A nanobody against a putative L-lactate dehydrogenase operon regulatory protein

The surface this nanobody covers is a largely helical patch on a putative L-lactate dehydrogenase operon regulatory protein from Sphaerochaeta, where charged side chains surround tyrosines and small nonpolar residues. Every structure and binding outcome here comes from computation, not measurement.

Target sequence: MSILIPWGECVTAVQPMRVVKSQKVSAQVYEQLLAQIRNNTWPAGAKLPSENELRLQMGVSRISIREAMQKLTALGIVETRQGEGSFVKKVTSDSYRDMLFPMFMINKNSLQEILEYRLVMEVGIARIAAMKVTPAELAEMEAIVQRMENTDADVHSFAADDTLFHMAVAKATKNTMLINVCLFVQDLLSQSMESIVEHLGMRDGRYYHRLILEEMKKGNGEGAARAMHEHVAVTVDRVAELSEL

Starting nanobody: QVQLVESGGGLVQAGDSLRLACAASGITISKYVLGWFRQAPGKEREYIARIFRKSGITYYADSVKGRYTISRDNAKNTAYLQMNSLKPEDTANYYCAARREAVPEPEFSNADYWGQGTQVTVSS

Structure prediction before any mutation:
């Protein structure tokens, strides 16, 4: 049997893999509820059937339904509103943060690792963004860069504008996957960004944000990528020196 | 007192290779961004390459990219510039430079220390 499933579609015409091992009933409930959400039978914002309705429909105990719902809630897929029921959450950068942030808070070496992740990912993001950016998006970036170039910017404002510029570059890719992951990483970094600006100053950021923006205005993907690579690499190098103090 | 002493220059034919060395004393080069510049007669000094302190990330001017390789040997306190496929246009006095911190390329021209230079002449 060799039926191929088209890439990107939620359609099964495949031979059933129906050998089912013994599983907790709550795990089977969880999988069915997730399937309804994944298949968009219950889109973002939709209200799920009540626990009692699900119990009756699925022929299982209330405890099994509750366990499955609690798992969906803990994963940030569903939220329960007291007195109103349970709803499918919209997936946003906050959703990624809520799932992953506790693990990053435990990891004591995460700043250097976040910056190295940026060195890889933001370079490719800049390359793509330069080829897709619109005049309106360039105007937004220009306004951010002009604020950063003002000599009276304080540490807080400069750090905030650094985050806004990198987020604007990611948004210009028009790739939801790149945007959401980049925004999560920027949120993680924001906790350290004021400290970074305080210790490293603003000169490098002013130079590189302008350079990246000028390459994006030209539609020069490779030029934007090179400028972003240098921007992040200088930061990585200088932060590594501070860590040894 | 800090010194950067370049060596390895000379007269070569187009298409040849040379390796320049920059021996440092008075500083520990592992704490510095190292780089190379060149100055042809009648022209401004031109940035060629640099290598970062800890990451070892390298950057090159477009005029030499793919032909030149910067490296360092921290144990010998020495930086190197491997120059391949040399052209007559590469004829210049070559200078080693050291700067304490990583900075944007334009700011690297304000290096903390400079060598005296070594002449490279490429005949056609």
């Amino acid at each position: 049997m060799s039926i191929l499933i088209p890439w990107g579609e939620c359609v099964t015409a495949v031979q059933p893999m129906r050998v089912v091992k013994s599983q907790k009933v709550s795990a089977q409930v969880y999988e069915q509820l997730l399937a309804q959400i994944r298949n968009n039978t219950w889109p973002a914002g939709a209200k799920l059937p009540s626990e009692n309705e699900l119990r009756l429909q699925m022929g299982v105990s209330r405890i099994s339904i509750r366990e499955a719902m609690q798992k969906l809630t803990a994963l940030g897929i569903v939220e329960t509103r007291q007195g109103e029921g349970s709803f499918v959450k919209k997936v946003t950068s906050d959703s990624y943060r809520d799932m992953l942030f506790p693990m990053f808070m435990i990891n004591k070496n995460s700043l250097q690792e976040i910056l190295e992740y940026r060195l890889v990912m933001e370079v490719g993001i800049a390359r793509i963004a330069a080829m897709k950016v619109t005049p309106a998006e360039l105007a937004e970036m220009e306004a951010i860069v002009q604020r950063m170039e003002n000599t009276d910017a304080d540490v807080h404002s400069f750090a905030a504008d650094d985050t806004l510029f990198h987020m604007a570059v990611a948004k210009a890719t028009k790739n939801t996957m790149l945007i959401n992951v980049c925004l999560f990483v920027q949120d993680l970094l924001s906790q350290s960004m004021e400290s970074i600006v305080e210790h490293l100053g603003m000169r490098d950021g002013r130079y590189y944000h302008r350079l990246i923006l000028e390459e994006m205005k030209k539609g020069n993907g490779e030029g934007a990528a090179r400028a972003m690579h240098e921007h992040v690499a200088v930061t990585v190098d200088r932060v590594a020196e501070l860590s040894e103090l | 007192q800090v010194q950067l002493v370049e060596s390895g220059g000379g007269l070569v034919q187009a298409g040849d290779s040379l390796r320049l060395a920059c021996a440092a004393s008075g500083i520990t080069i592992s704490k510095y961004v190292l780089g190379w510049f060149r100055q042809a007669p009648g022209k401004e000094r031109e940035y060629i390459a640099r290598i970062f302190r800890k990451s070892g990330i390298t950057y090159y001017a477009d005029s030499v990219k793919g032909r030149y390789t910067i490296s360092r040997d921290n144990a010998k306190n020495t930086a190197y510039l491997q120059m391949n496929s040399l052209k007559p246009e590469d004829t210049a006095n070559y200078y080693c430079a050291a700067r304490r911190e990583a900075v944007p390329e334009p700011e690297f021209s304000n290096a903390d220390y400079w060598g005296q230079g070594t002449q490279v002449t490429v005949s056609s």

Numbering is sequential along each chain, not by an antibody scheme. Target residues named here are all numbered above 200, and all mutations are in the binder.

The first step makes Lys54Ala and Ser55Thr in CDR2. Lys54 lies against Ala240 and forms a salt bridge with Glu244, while Ser55 grazes Asp237. With both installed, the nanobody is predicted to be a superior binder, and it becomes the current lead. Both new residues contact Asp237 and hydrogen-bond to it through the backbone, with Thr55 also bonding through its side chain. This closer grip may outweigh the lost salt bridge.

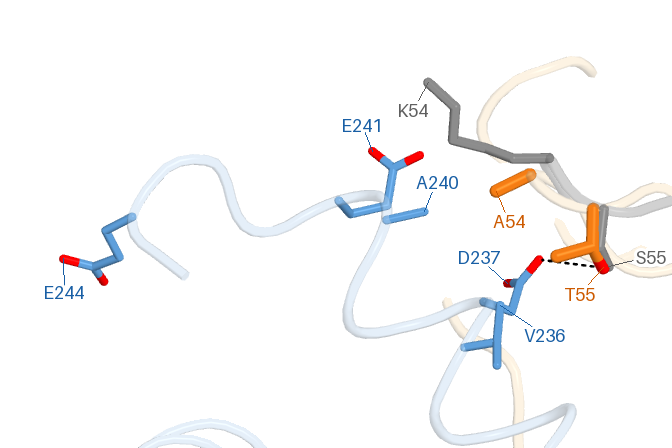
Lys54Ala and Ser55Thr near Asp237, Ala240 and Glu244, with old side chains gray, new ones orange and target residues blue. Here and below, any dashes link polar atoms that lie close in one sampled model; the text counts only contacts that most of the models share.

Next, Ala54Lys and Thr55Ala alter that pair on Asp237, and Ala102Ser replaces a CDR3 residue resting on Val234 and Asp237. What follows for predicted binding is severe impairment. No reliable pose emerges, though losing the threonine hydroxyl and adding polarity beside Val234 are both plausible costs.

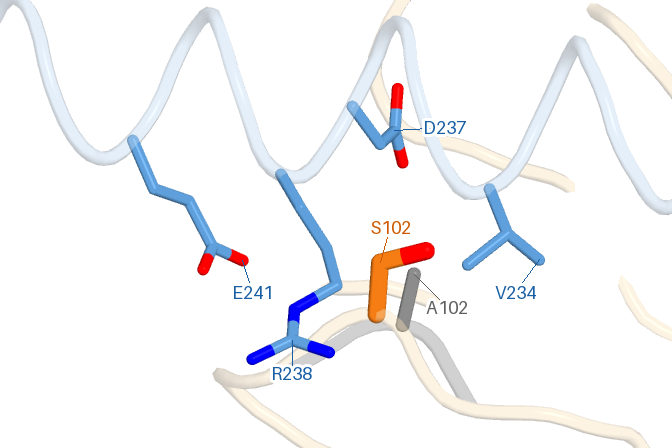
Ala102Ser near Val234 and Asp237.

Pro104Glu and Pro106Trp replace CDR3 prolines, the former lying against Asp204, Tyr207 and Tyr208, the latter against Tyr207. This variant is modelled as a much weaker hit than the current lead. Its placement is uncertain; glutamate may repel Asp204, and removing the prolines may loosen the loop.

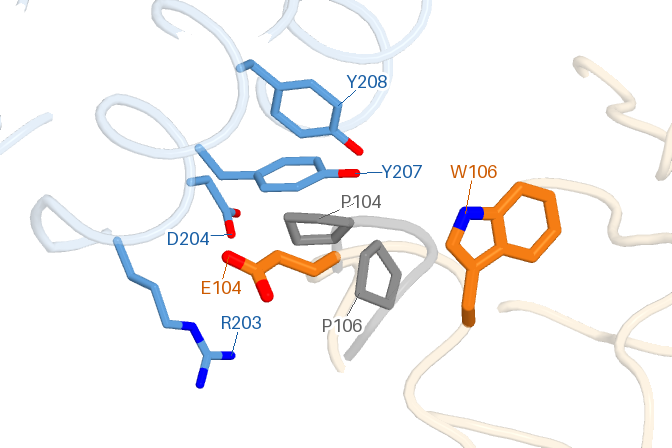
Pro104Glu and Pro106Trp near Asp204, Tyr207 and Tyr208.

Another step combines Tyr59Leu in CDR2 with Val103Thr and Glu105Val in CDR3. Tyr59 hydrogen-bonds to His229 and touches Glu230, Val103 brushes Arg203, Tyr208 and Val234, and Glu105 sits near the like charge of Glu230. When these enter the current lead, computed binding is greatly improved, and all three are carried forward. Leu59 keeps only the Glu230 contact, Thr103 and Val105 touch lightly, and the binder's Ile57 and Asp62 now meet Ala233 and Arg226, respectively. Relief of acidic repulsion is a likely contributor, although this step cannot apportion credit.

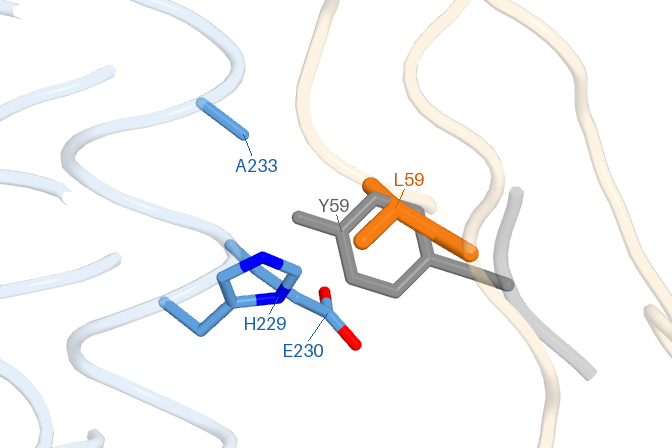
Tyr59Leu near His229 and Glu230.

Pro104Ile exchanges the ring that sits on Asp204, Tyr207 and Tyr208. Introduced alone, it is a predicted setback for binding. Isoleucine keeps those partners and adds Arg203, to which Thr103 now hydrogen-bonds. These contacts do not explain the loss; proline's restraint on the backbone may matter more.

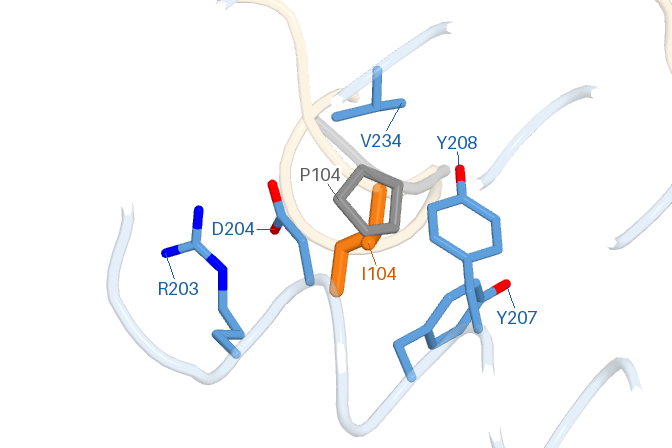
Pro104Ile near Arg203, Asp204, Tyr207 and Tyr208.

Thr103Val reverts a residue in light contact with Arg203, Tyr208 and Val234. With valine restored, the nanobody is expected to be an inferior binder. The contacts are unchanged and the side chains are similar in shape, so the hydroxyl probably suits these partly polar surroundings.

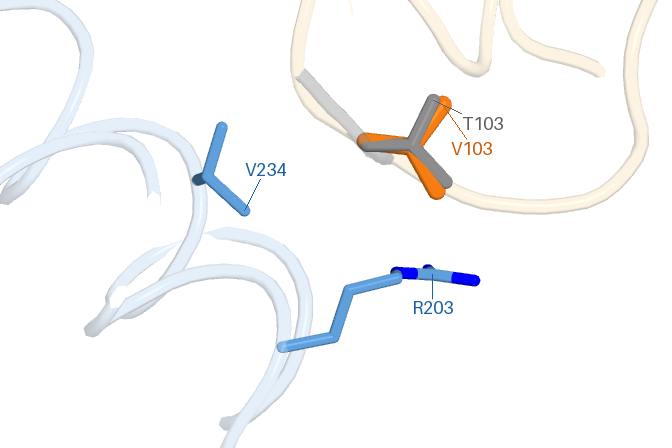
Thr103Val near Arg203 and Val234.

The binder is next changed by Arg53His, at a CDR2 salt bridge with Glu241, and Ala102Asn, at the contact with Val234 and Asp237. The computed result is heavy impairment, with no dependable pose. Histidine is shorter and mostly uncharged, making it a poor partner for Glu241, while asparagine may crowd the space that alanine fits.

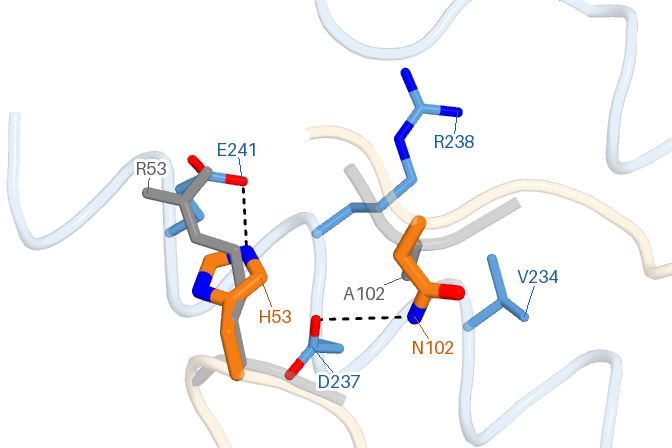
Arg53His and Ala102Asn near Val234, Asp237 and Glu241.

Ala54Leu, Ile57Asn and Leu59Pro alter CDR2 residues that meet Asp237, Ala233 and Glu230, respectively. The variant is predicted to be a far weaker hit than the current lead. The model cannot place it with confidence, perhaps because of extra bulk at 54, lost nonpolar contact at 57 or backbone distortion at 59.

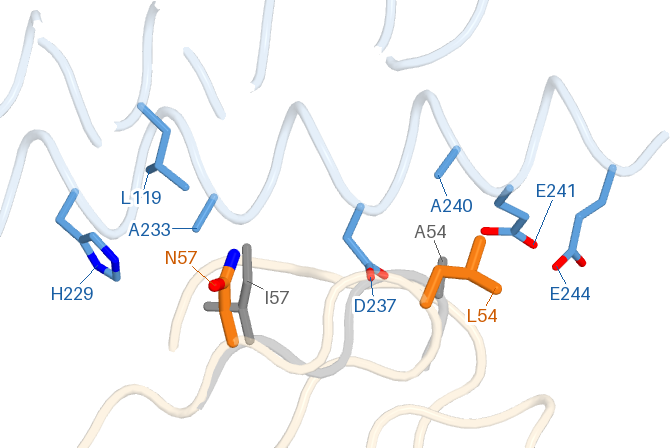
Ala54Leu and Ile57Asn near Ala233, Asp237 and Ala240.

Arg53Lys and Glu107Asp shorten the salt-bridge partners of Glu241 and Arg203, and Pro104Ile again replaces the proline on Asp204 and the tyrosines. When they are introduced together, modelled binding is sharply weakened. Both bridges survive, although Asp107 no longer lies against Arg203, which Ile104 now reaches. The drop exceeds that for Pro104Ile alone, suggesting that conserving charge is not enough at one or both bridges.

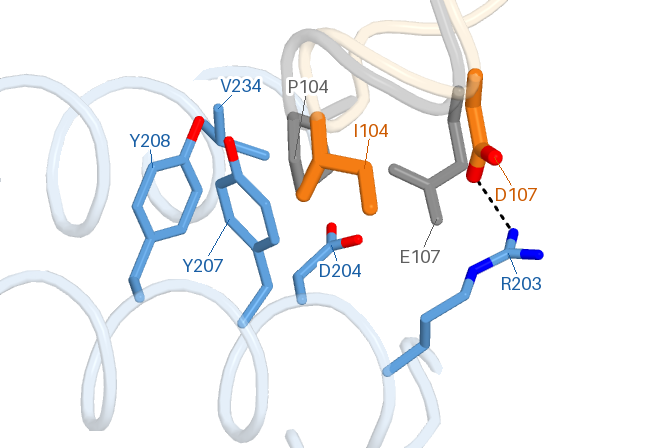
Pro104Ile and Glu107Asp near Arg203, Asp204, Tyr207 and Tyr208.

Thr103Leu enlarges the residue skimming Arg203, Tyr208 and Val234, while Pro106Phe replaces the proline on Tyr207. The pair is a major setback for predicted binding. No trustworthy pose results, but the lost hydroxyl, added bulk or a freer backbone could each contribute.

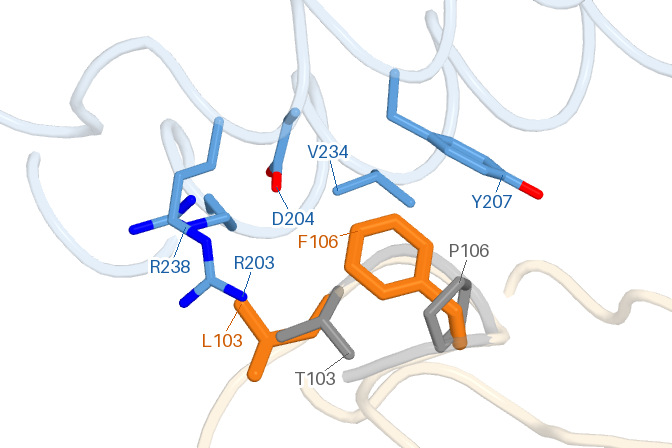
Thr103Leu and Pro106Phe near Arg203, Tyr207 and Val234.

Phe52Leu, Ile57Val and Leu59Glu come together in CDR2, where Phe52 covers Ala233, Val234 and Asp237, Ile57 touches Ala233, and Leu59 touches Glu230. With these installed, the nanobody is computed to be a far inferior binder. Its pose is unresolved, though placing a carboxylate beside Glu230 is a likely liability.

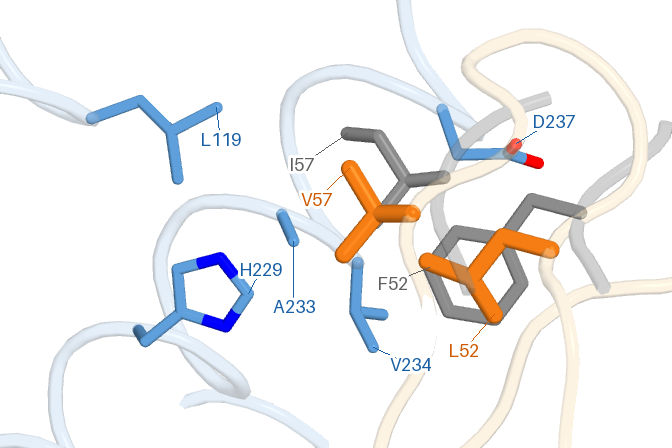
Phe52Leu and Ile57Val near Ala233, Val234 and Asp237.

Pro106Val changes only the residue lying on Tyr207. What follows in the model is a large impairment of binding. Valine scarcely reaches the tyrosine, suggesting that proline supplies both the fit against the aromatic ring and the loop shape. This may also bear on the tryptophan and phenylalanine variants.

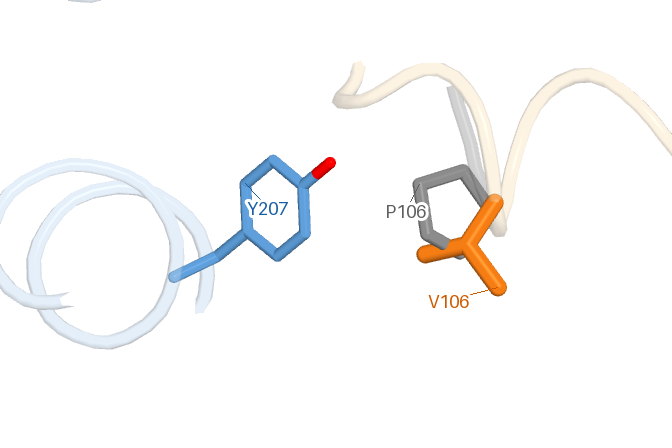
Pro106Val beside Tyr207.

Phe52Leu is then made alone, at the contact with Ala233, Val234 and Asp237. It gives a stronger predicted hit than the current lead and takes its place. Leucine keeps Ala233 and Asp237 but loses Val234, and the binder's Lys65 approaches the like charge of Arg226. Neither change explains the gain, though a smaller side chain may seat more easily. The earlier triple mutant's loss therefore probably involves Ile57Val, Leu59Glu or both.

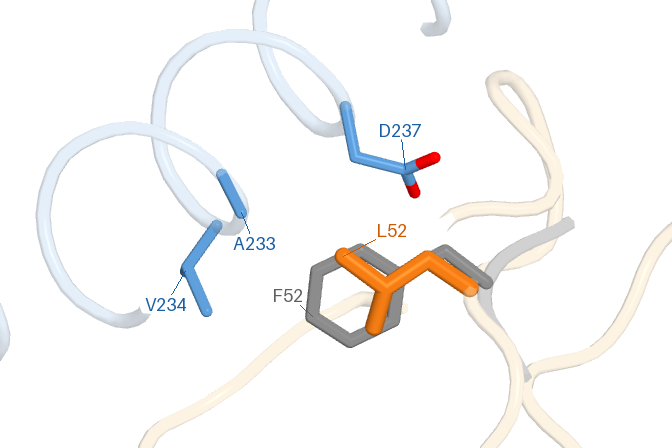
Phe52Leu near Ala233, Val234 and Asp237.

Ser109Glu alters a CDR3 residue with no persistent target contact. It is a neutral change for predicted binding and is not retained. Glutamate likewise finds no steady partner, which probably explains the indifference.

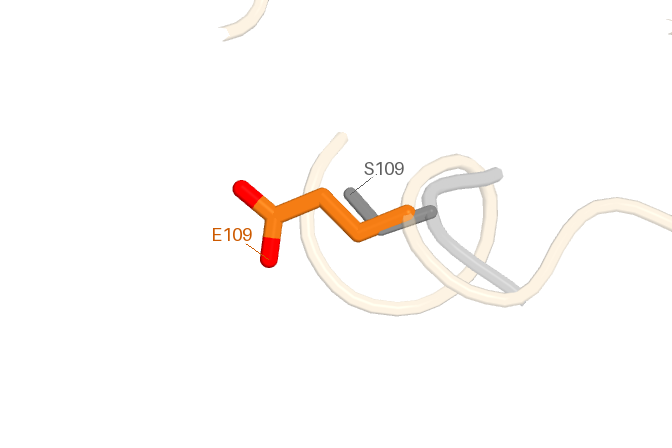
Ser109Glu, with no target residue close enough to be drawn.

The best design carries Phe52Leu, Lys54Ala, Ser55Thr, Tyr59Leu, Val103Thr and Glu105Val. It is predicted to bind far better than the starting nanobody, with a confidently modelled interface.

Final nanobody: QVQLVESGGGLVQAGDSLRLACAASGITISKYVLGWFRQAPGKEREYIARILRATGITLYADSVKGRYTISRDNAKNTAYLQMNSLKPEDTANYYCAARREATPVPEFSNADYWGQGTQVTVSS

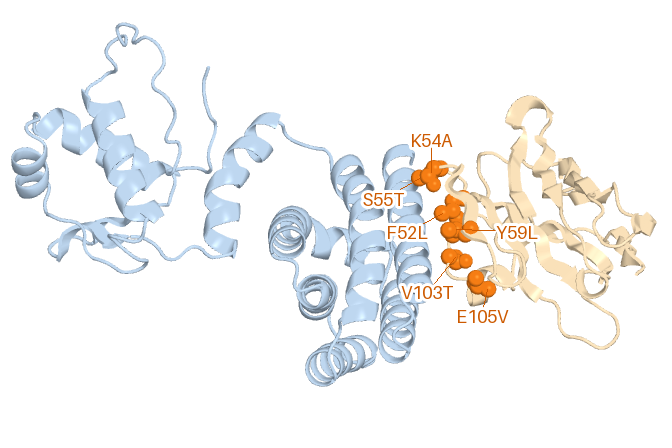
The final complex, with the target pale blue, the binder pale orange and side chains that differ from the start as orange spheres.

For this target, the predictions favor a CDR2 that grips Asp237 through Ala54 and the hydroxyl of Thr55, with aliphatic residues at 52, 57 and 59 over Ala233 and Glu230. In CDR3 they favor prolines at 104 and 106 against the tyrosines, threonine at 103 and, less certainly, a small nonpolar residue at 102. The best design also keeps long charged side chains, with the binder's Arg50, Arg53, Glu101 and Glu107 pairing with the target's Glu230, Glu241, Arg238 and Arg203, respectively. The clearest thing to avoid is replacing either proline. Evidence from combined mutations also argues against acids near Glu230, polar residues at 102 and shortened salt-bridge partners.